Nanobody mutations against a caspase recruitment domain-containing protein

How can a binder cover hydrophobic side chains while satisfying the polar and charged groups beside them? That is the problem posed by this site, made of helices and loops, on a caspase recruitment domain-containing protein from Plectus sambesii.

Target sequence: MDKQKQKAIEHHNVALINNIDPQAVVDNMFVSLLSLVEKEFIKKSNSTRRDTNCELIFILFRKREELEPFERFVEALKKTDASHKILAKAILKTYKQDKGTTGFETVSRTSLTGAEETNYGLQM

Starting nanobody sequence: QLQLVESGGGLVQAGGSMRLSCAASGSSSGYTVGWHRQAPGKQRELVAAILWGLSDYDDSVKGRFTISRDNTKNTVYLQMNSLKVEDTAVYYCARSGKEVPTKRYWGQGTQVTVSS

In silico complex, binder last:
């Protein structure tokens, strides 16, 4: 997967890991993106849902860009339900903003206070 | 046991405004909360959803409806402005599941009627 697309997913990593249903997402994914072994690993995982989500993201990051793993992940999220669609749109927004800014902006989304897409769970 | 209670529905004239509330018996922070509506003879459809500070809207309500959350009250709001007769429906609140994030826990619904 392209590095800028990986960064957009990593920006939302906590929200993705906590809120994705990995089996449902794989069921909605373009048929040839994952190998049969990868699909079986995700669907029959004995790991926690969070750990399974980490593994799914890792698998997607290792896919070649010509397989369009980012676009296919986003489409699978949109197809799954409204909760996953919110995450899909958040990832797309981050990618488009970072691409539009060329990624040279020193805008610190690092603040634990302000980046709605990254730090939302810290509003507690 | 999670309970969701919708309130704030009623009769309103077209062009008017109304605010719906969804009170949860437990914390809804970190879960997706959605507003759905069902008009007579139609399927239930998603109107708006919120996950933390992230929100999304059906195209038919964008710019007119705003979803928001108050974590101190475990309450999610739907502010509805510029109401149309087509917005007439029973409005349902739903929260995502913890174990199965695609599962939904539904409230009982509140009637919204928009008169011309």
């Amino acid at each position: 997967m392209d590095k800028q697309k990986q960064k957009a997913i990593e920006h939302h990593n906590v929200a993705l890991i906590n809120n994705i249903d990995p089996q449902a997402v794989v069921d909605n994914m373009f048929v040839s993106l994952l190998s049969l072994v990868e699909k079986e690993f995700i669907k029959k995982s004995n790991s926690t849902r969070r750990d399974t989500n980490c593994e799914l993201i890792f698998i997607l990051f290792r896919k070649r860009e010509e397989l369009e793993p980012f676009e296919r992940f986003v489409e699978a999220l949109k197809k799954t339900d409204a909760s996953h669609k919110i995450l899909a749109k958040a990832i797309l927004k981050t990618y488009k903003q970072d691409k539009g800014t060329t990624g040279f902006e020193t805008v610190s989304r690092t603040s634990l206070t302000g980046a709605e897409e990254t730090n939302y769970g810290l509003q507690m | 046991q999670l309970q969701l209670v919708e309130s704030g529905g009623g009769l309103v004239q077209a062009g008017g405004s109304m605010r719906l509330s969804c009170a949860a018996s437990g914390s809804s922070s970190g879960y997706t909360v959605g507003w759905h509506r069902q008009a007579p003879g139609k399927q239930r459809e998603l109107v708006a959803a919120i996950l933390w500070g992230l929100s999304d809207y059906d195209d038919s309500v964008k710019g007119r409806f705003t979803i928001s959350r108050d974590n101190t009250k475990n309450t999610v709001y739907l502010q509805m402005n510029s109401l149309k007769v087509e917005d007439t429906a029973v409005y349902y609140c739903a929260r995502s599941g913890k174990e199965v994030p695609t599962k939904r826990y539904w409230g009982q619904g509140t009637q919204v009627t928009v008169s011309s």

All structures and binding changes here are computed, and none has been checked by experiment. Residues are numbered sequentially along each chain, without an antibody numbering scheme. Each mutant is made from, and compared with, the working design, meaning the best so far. Mutations are always in the binder.

Problem 1. Is T32L a good or a bad idea for binding? Solution. A bad idea, as predicted binding drops. In CDR1, T32 rests against target S83 and hydrogen-bonds to it. Leucine has no hydroxyl to keep that bond, a plausible cause, although the mutant cannot be placed reliably on the target.

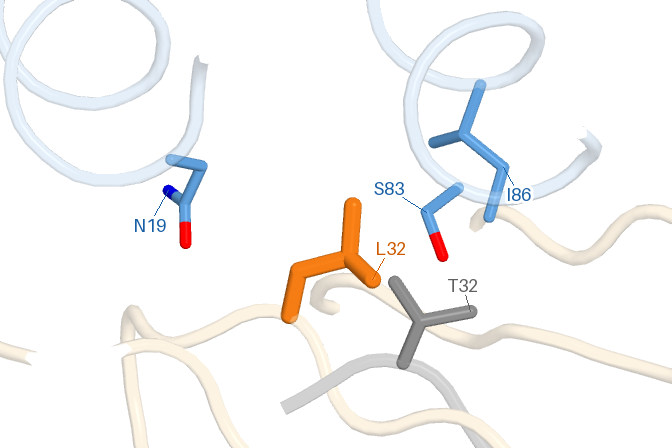
T32L near target N19, S83 and I86, with the old side chain gray, the new one orange and target residues blue. Throughout, dashed lines are the polar contacts of just the one model drawn; the text follows the consensus of the predictions, so the two can differ.

Problem 2. How should G53L+D56F rank against the working design? Solution. Below it in predicted binding. In CDR2, G53 grazes target E116, while D56 forms a salt bridge with target K89. Phenylalanine cannot pair with that charge, but with two mutations and an uncertain binding geometry, the blame cannot be assigned.

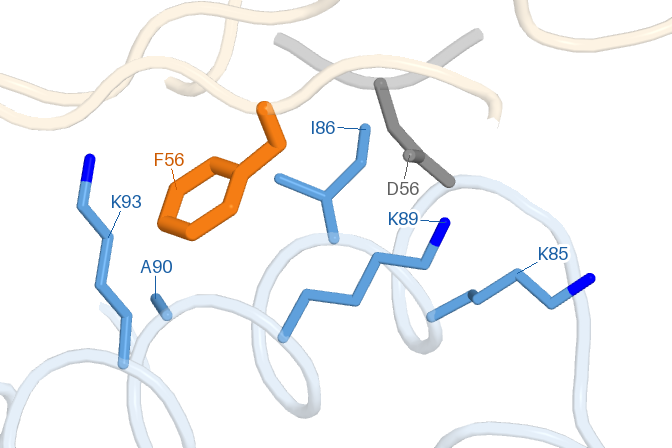
D56F with target K85, I86, K89, A90 and K93.

Problem 3. Is the G53N mutant a weaker or stronger partner for the target? Solution. Stronger, by prediction, so G53N is carried forward. Glycine's faint touch on target E116 gives way to an asparagine with no lasting contact, and binder W52 stops packing against target A15. These contacts do not explain the gain.

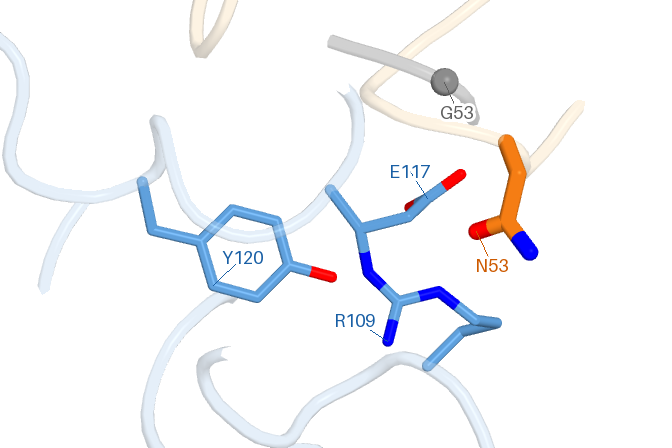
G53N with target R109, E117 and Y120.

Problem 4. Tag D56Q as better, worse or tied. Solution. Predicted to be far worse. Glutamine keeps this position polar but removes the negative charge that pairs with target K89. The lost salt bridge is the likely cause, though no dependable model of the new complex emerges.

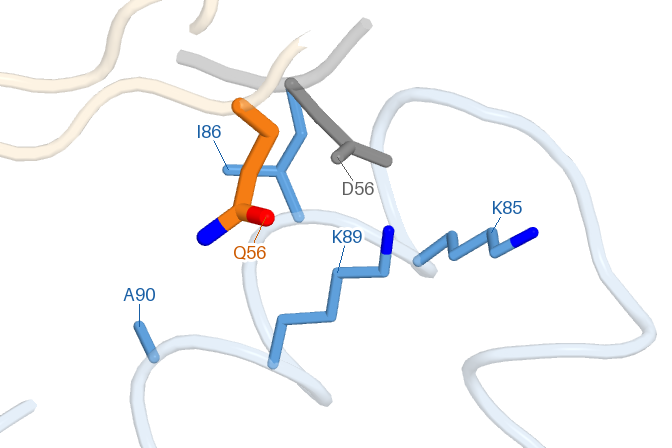
D56Q with target K85, I86, K89 and A90.

Problem 5. Does binding go down after T32N? Solution. Yes, predicted binding falls steeply, and the mutant's placement is uncertain. Asparagine can form hydrogen bonds, so polarity alone seems insufficient. Threonine's shape and hydroxyl position probably suit target S83 better.

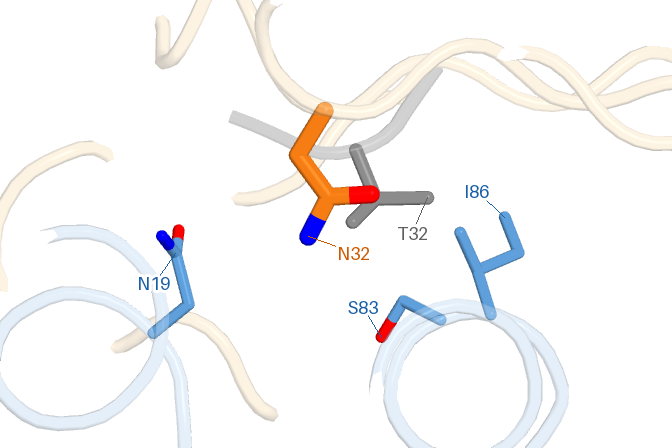
T32N with target N19, S83 and I86.

Problem 6. Is S27G+L54I a good idea? Solution. No, computed binding drops sharply. S27 in CDR1 has no stable target contact, whereas L54 in CDR2 lies against target I86 and A90. Isoleucine branches closer to the backbone and may fit that patch poorly, while glycine may loosen CDR1. The new contacts are unresolved, and neither mutation is tested alone.

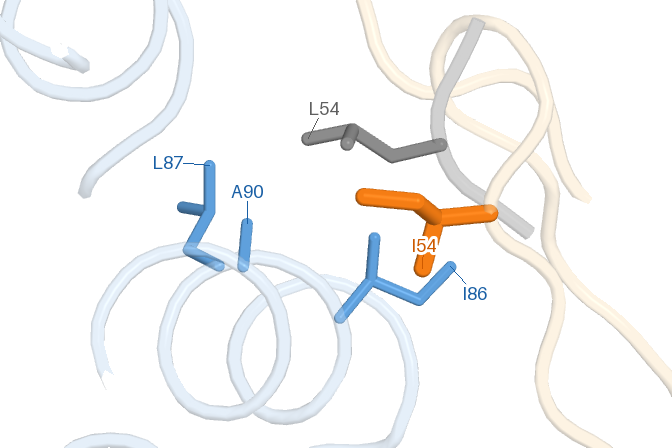
L54I with target I86, L87 and A90.

Problem 7. Where does S55V rank against the working design? Solution. Above it in predicted binding, and S55V is kept. Neither side chain at this CDR2 position holds a target contact. Elsewhere, binder L46 leaves target A82, and binder K62 is no longer close to target K89. Less repulsion between the lysines might help, but that link is indirect.

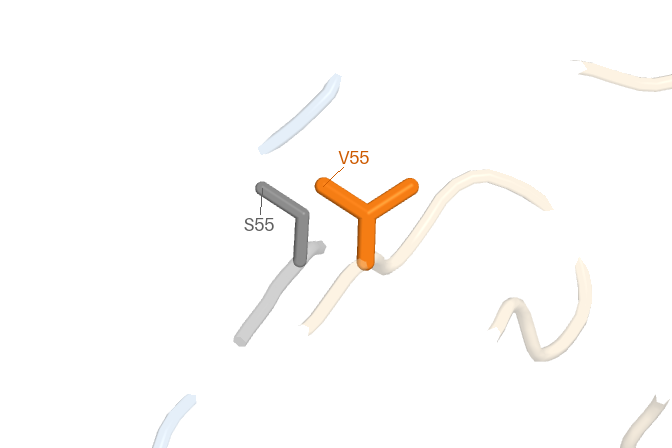
S55V, with no target residue near enough to draw.

Problem 8. Does S28V+R104N make a weaker or stronger partner? Solution. Stronger, the prediction suggests, and both mutations join the working design. Position 28 in CDR1 has no persistent target contact before or after. In CDR3, R104 gives up a salt bridge with target D81, and asparagine finds no steady replacement. That bridge appears dispensable, but the contacts leave the gain unexplained and neither mutation can be credited alone.

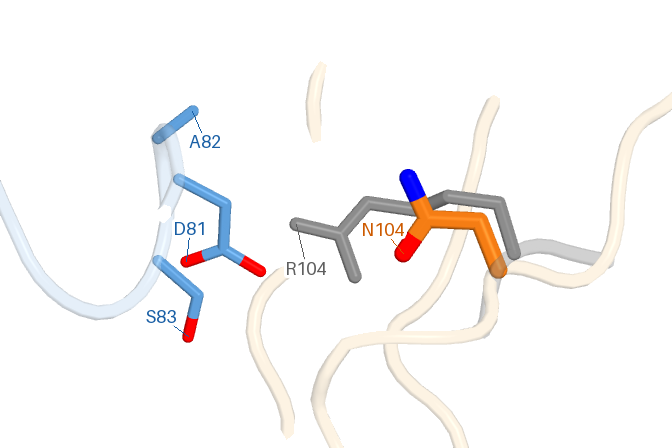
R104N with target D81, A82 and S83.

Problem 9. Is A49K better, worse or a tie? Solution. Far worse in computed binding. A49 in CDR2 only brushes target I86. A long, charged lysine may be hard to accommodate beside that hydrophobic residue, though the mutant yields no trustworthy bound arrangement to confirm this.

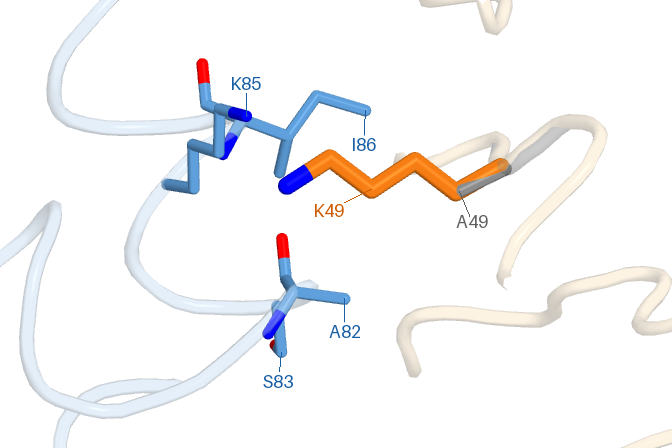
A49K laid onto the earlier design's pose, with target A82, S83, K85 and I86.

Problem 10. Does P101S lower binding? Solution. Yes, by a large predicted margin. P101 in CDR3 nestles against target N19, D21 and R49, whereas serine merely skims R49. The binder shifts: its T32 loses the hydrogen bond to target S83, and its L51 leaves target N19 and L87. New contacts from binder Y31, T32 and L46 to target N18, N19 and S83, respectively, apparently fail to compensate. Proline's ring probably supplies both packing surface and loop rigidity.

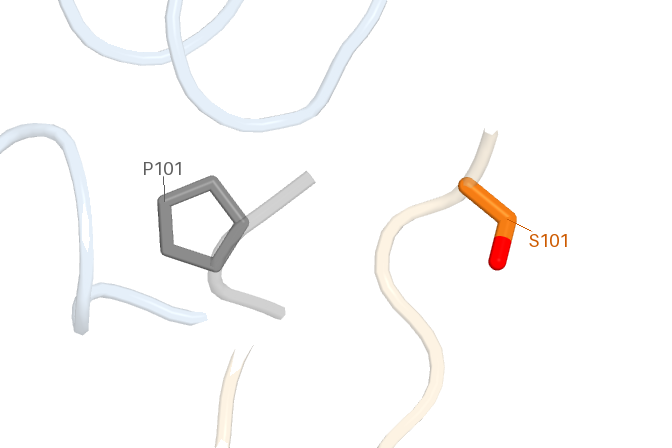
P101S, with the old binder laid onto the new pose and no target residue near enough to draw.

Problem 11. T102S: good idea or bad? Solution. Bad, with a large fall in expected binding. T102 in CDR3 both hydrogen-bonds to and packs against target D21, while serine keeps only the bond. Binder P101 gains contact with target I20, but binder T32 loses its bond to target S83 and binder W52 leaves target V14. Threonine's methyl group seems to help seat the wider interface.

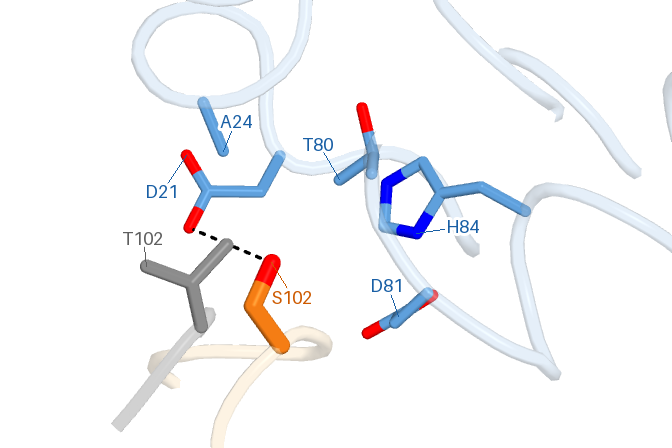
T102S with target D21, A24, T80, D81 and H84.

Problem 12. How does W52T+D56I rank against the working design? Solution. Far below it, by prediction. W52 in CDR2 covers target V14, A15 and Y120 and hydrogen-bonds to target N19, and threonine retains none of this. I56 still meets target I86 but loses K89. The binder also shifts, and its G30 loses a backbone hydrogen bond to target N19. Either mutation could be costly.

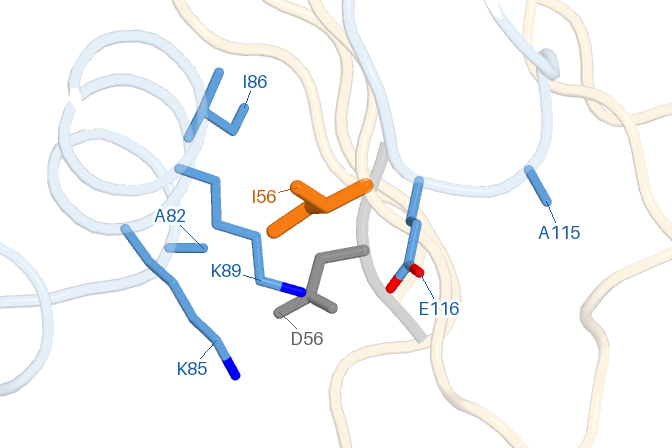
D56I with target residues including K85, I86 and K89.

Problem 13. Is the D56Y mutant a weaker or stronger partner? Solution. Much weaker, as modelled. Tyrosine keeps the packing with target I86 and K89 and adds K85, but forfeits the salt bridge. Binder N53 gains contact with target E117, while binder W52 leaves target V14 and A15 and binder G30 loses its bond to target N19. Together with D56Q, this suggests that charge matters more here than extra surface.

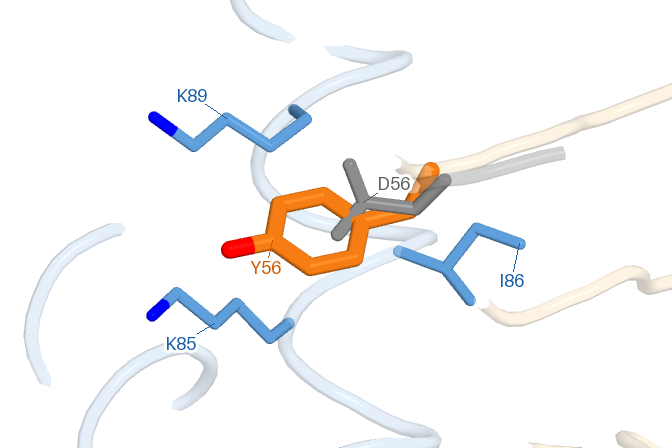
D56Y with target K85, I86 and K89.

Problem 14. Label W52F+N53D better, worse or tied. Solution. Far worse in predicted binding. Phenylalanine keeps only target A15 among tryptophan's partners, being smaller and lacking the ring NH that can donate a hydrogen bond. D53 loses asparagine's light contact with the target loop from E116 to Y120, and the bond from binder G30 to target N19 disappears. This mutant alone cannot separate the two effects.

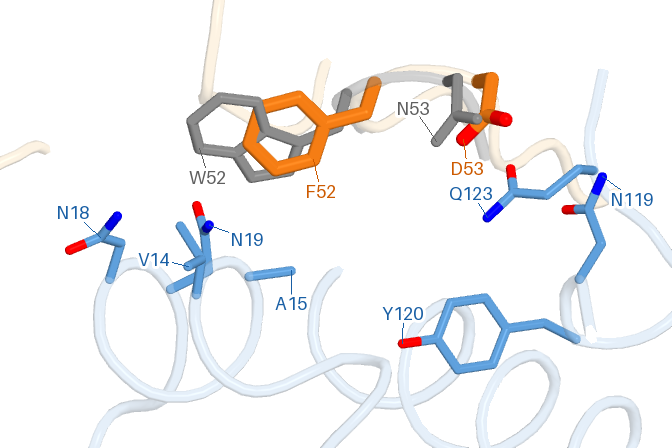
W52F+N53D with target residues including V14, A15, N19 and Y120.

Problem 15. Does binding fall with N53D alone? Solution. Yes, it is predicted to fall. The glancing contacts with the target loop vanish, and binder W52 leaves target V14. Aspartate may be repelled by target E116 and E117. The milder loss than with W52F+N53D suggests that W52F carries its own cost.

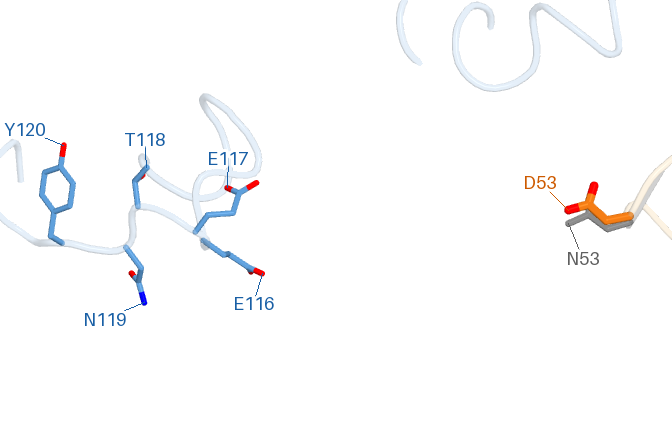
N53D with target E116, E117, T118, N119 and Y120.

Problem 16. Is T32L a good or a bad idea in the present working design? Solution. A bad one, as modelled binding drops steeply. Leucine lies against target S83 and I86 but loses threonine's hydrogen bond to S83. Added hydrophobic contact apparently cannot replace a well-placed hydroxyl.

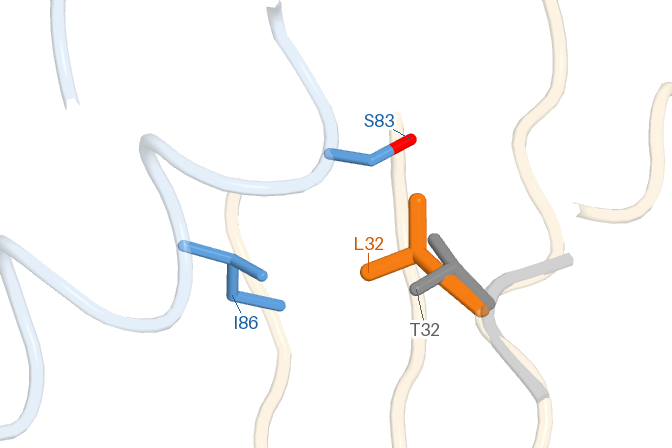
T32L with target S83 and I86.

The best design overall carries S28V+G53N+S55V+R104N. It ranks far above the start in predicted binding, and its interface is modelled with confidence.

Final sequence: QLQLVESGGGLVQAGGSMRLSCAASGSVSGYTVGWHRQAPGKQRELVAAILWNLVDYDDSVKGRFTISRDNTKNTVYLQMNSLKVEDTAVYYCARSGKEVPTKNYWGQGTQVTVSS

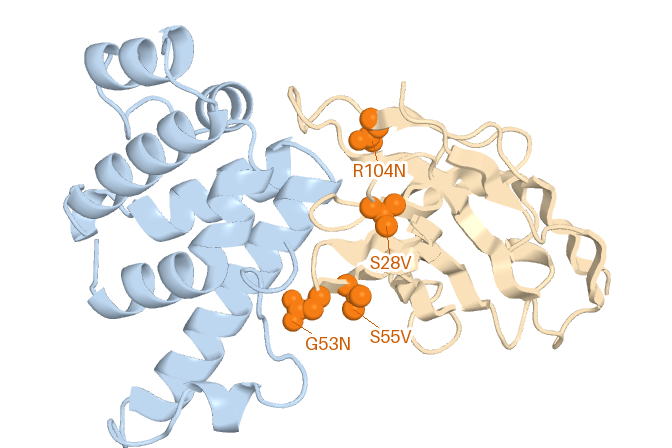
The final complex, with the target pale blue, the binder pale orange and side chains that differ from the start as orange spheres.

The predictions favor a binder that combines hydrophobic packing with precisely placed polar groups. In CDR2, tryptophan at 52 spans target V14, A15 and Y120 and bonds to N19, while aspartate at 56 pairs with target K89. Leucines at 51 and 54 together cover target I86, L87 and A90, although neither is tested alone. Threonines at binder positions 32 and 102 pack against and bond to target S83 and D21, respectively, and proline at 101 fits against target N19, D21 and R49. Backbone bonds from binder G30 and K98 to target N19 and R49 complete this polar network.

At the margins, the predictions prefer neutral asparagine at 53 and valine at 55, and they tolerate losing the salt bridge at 104. They argue against removing the charge at 56, placing aspartate at 53 or lysine at 49, shrinking W52, or replacing P101 or either contact threonine, even by a change as modest as T102S.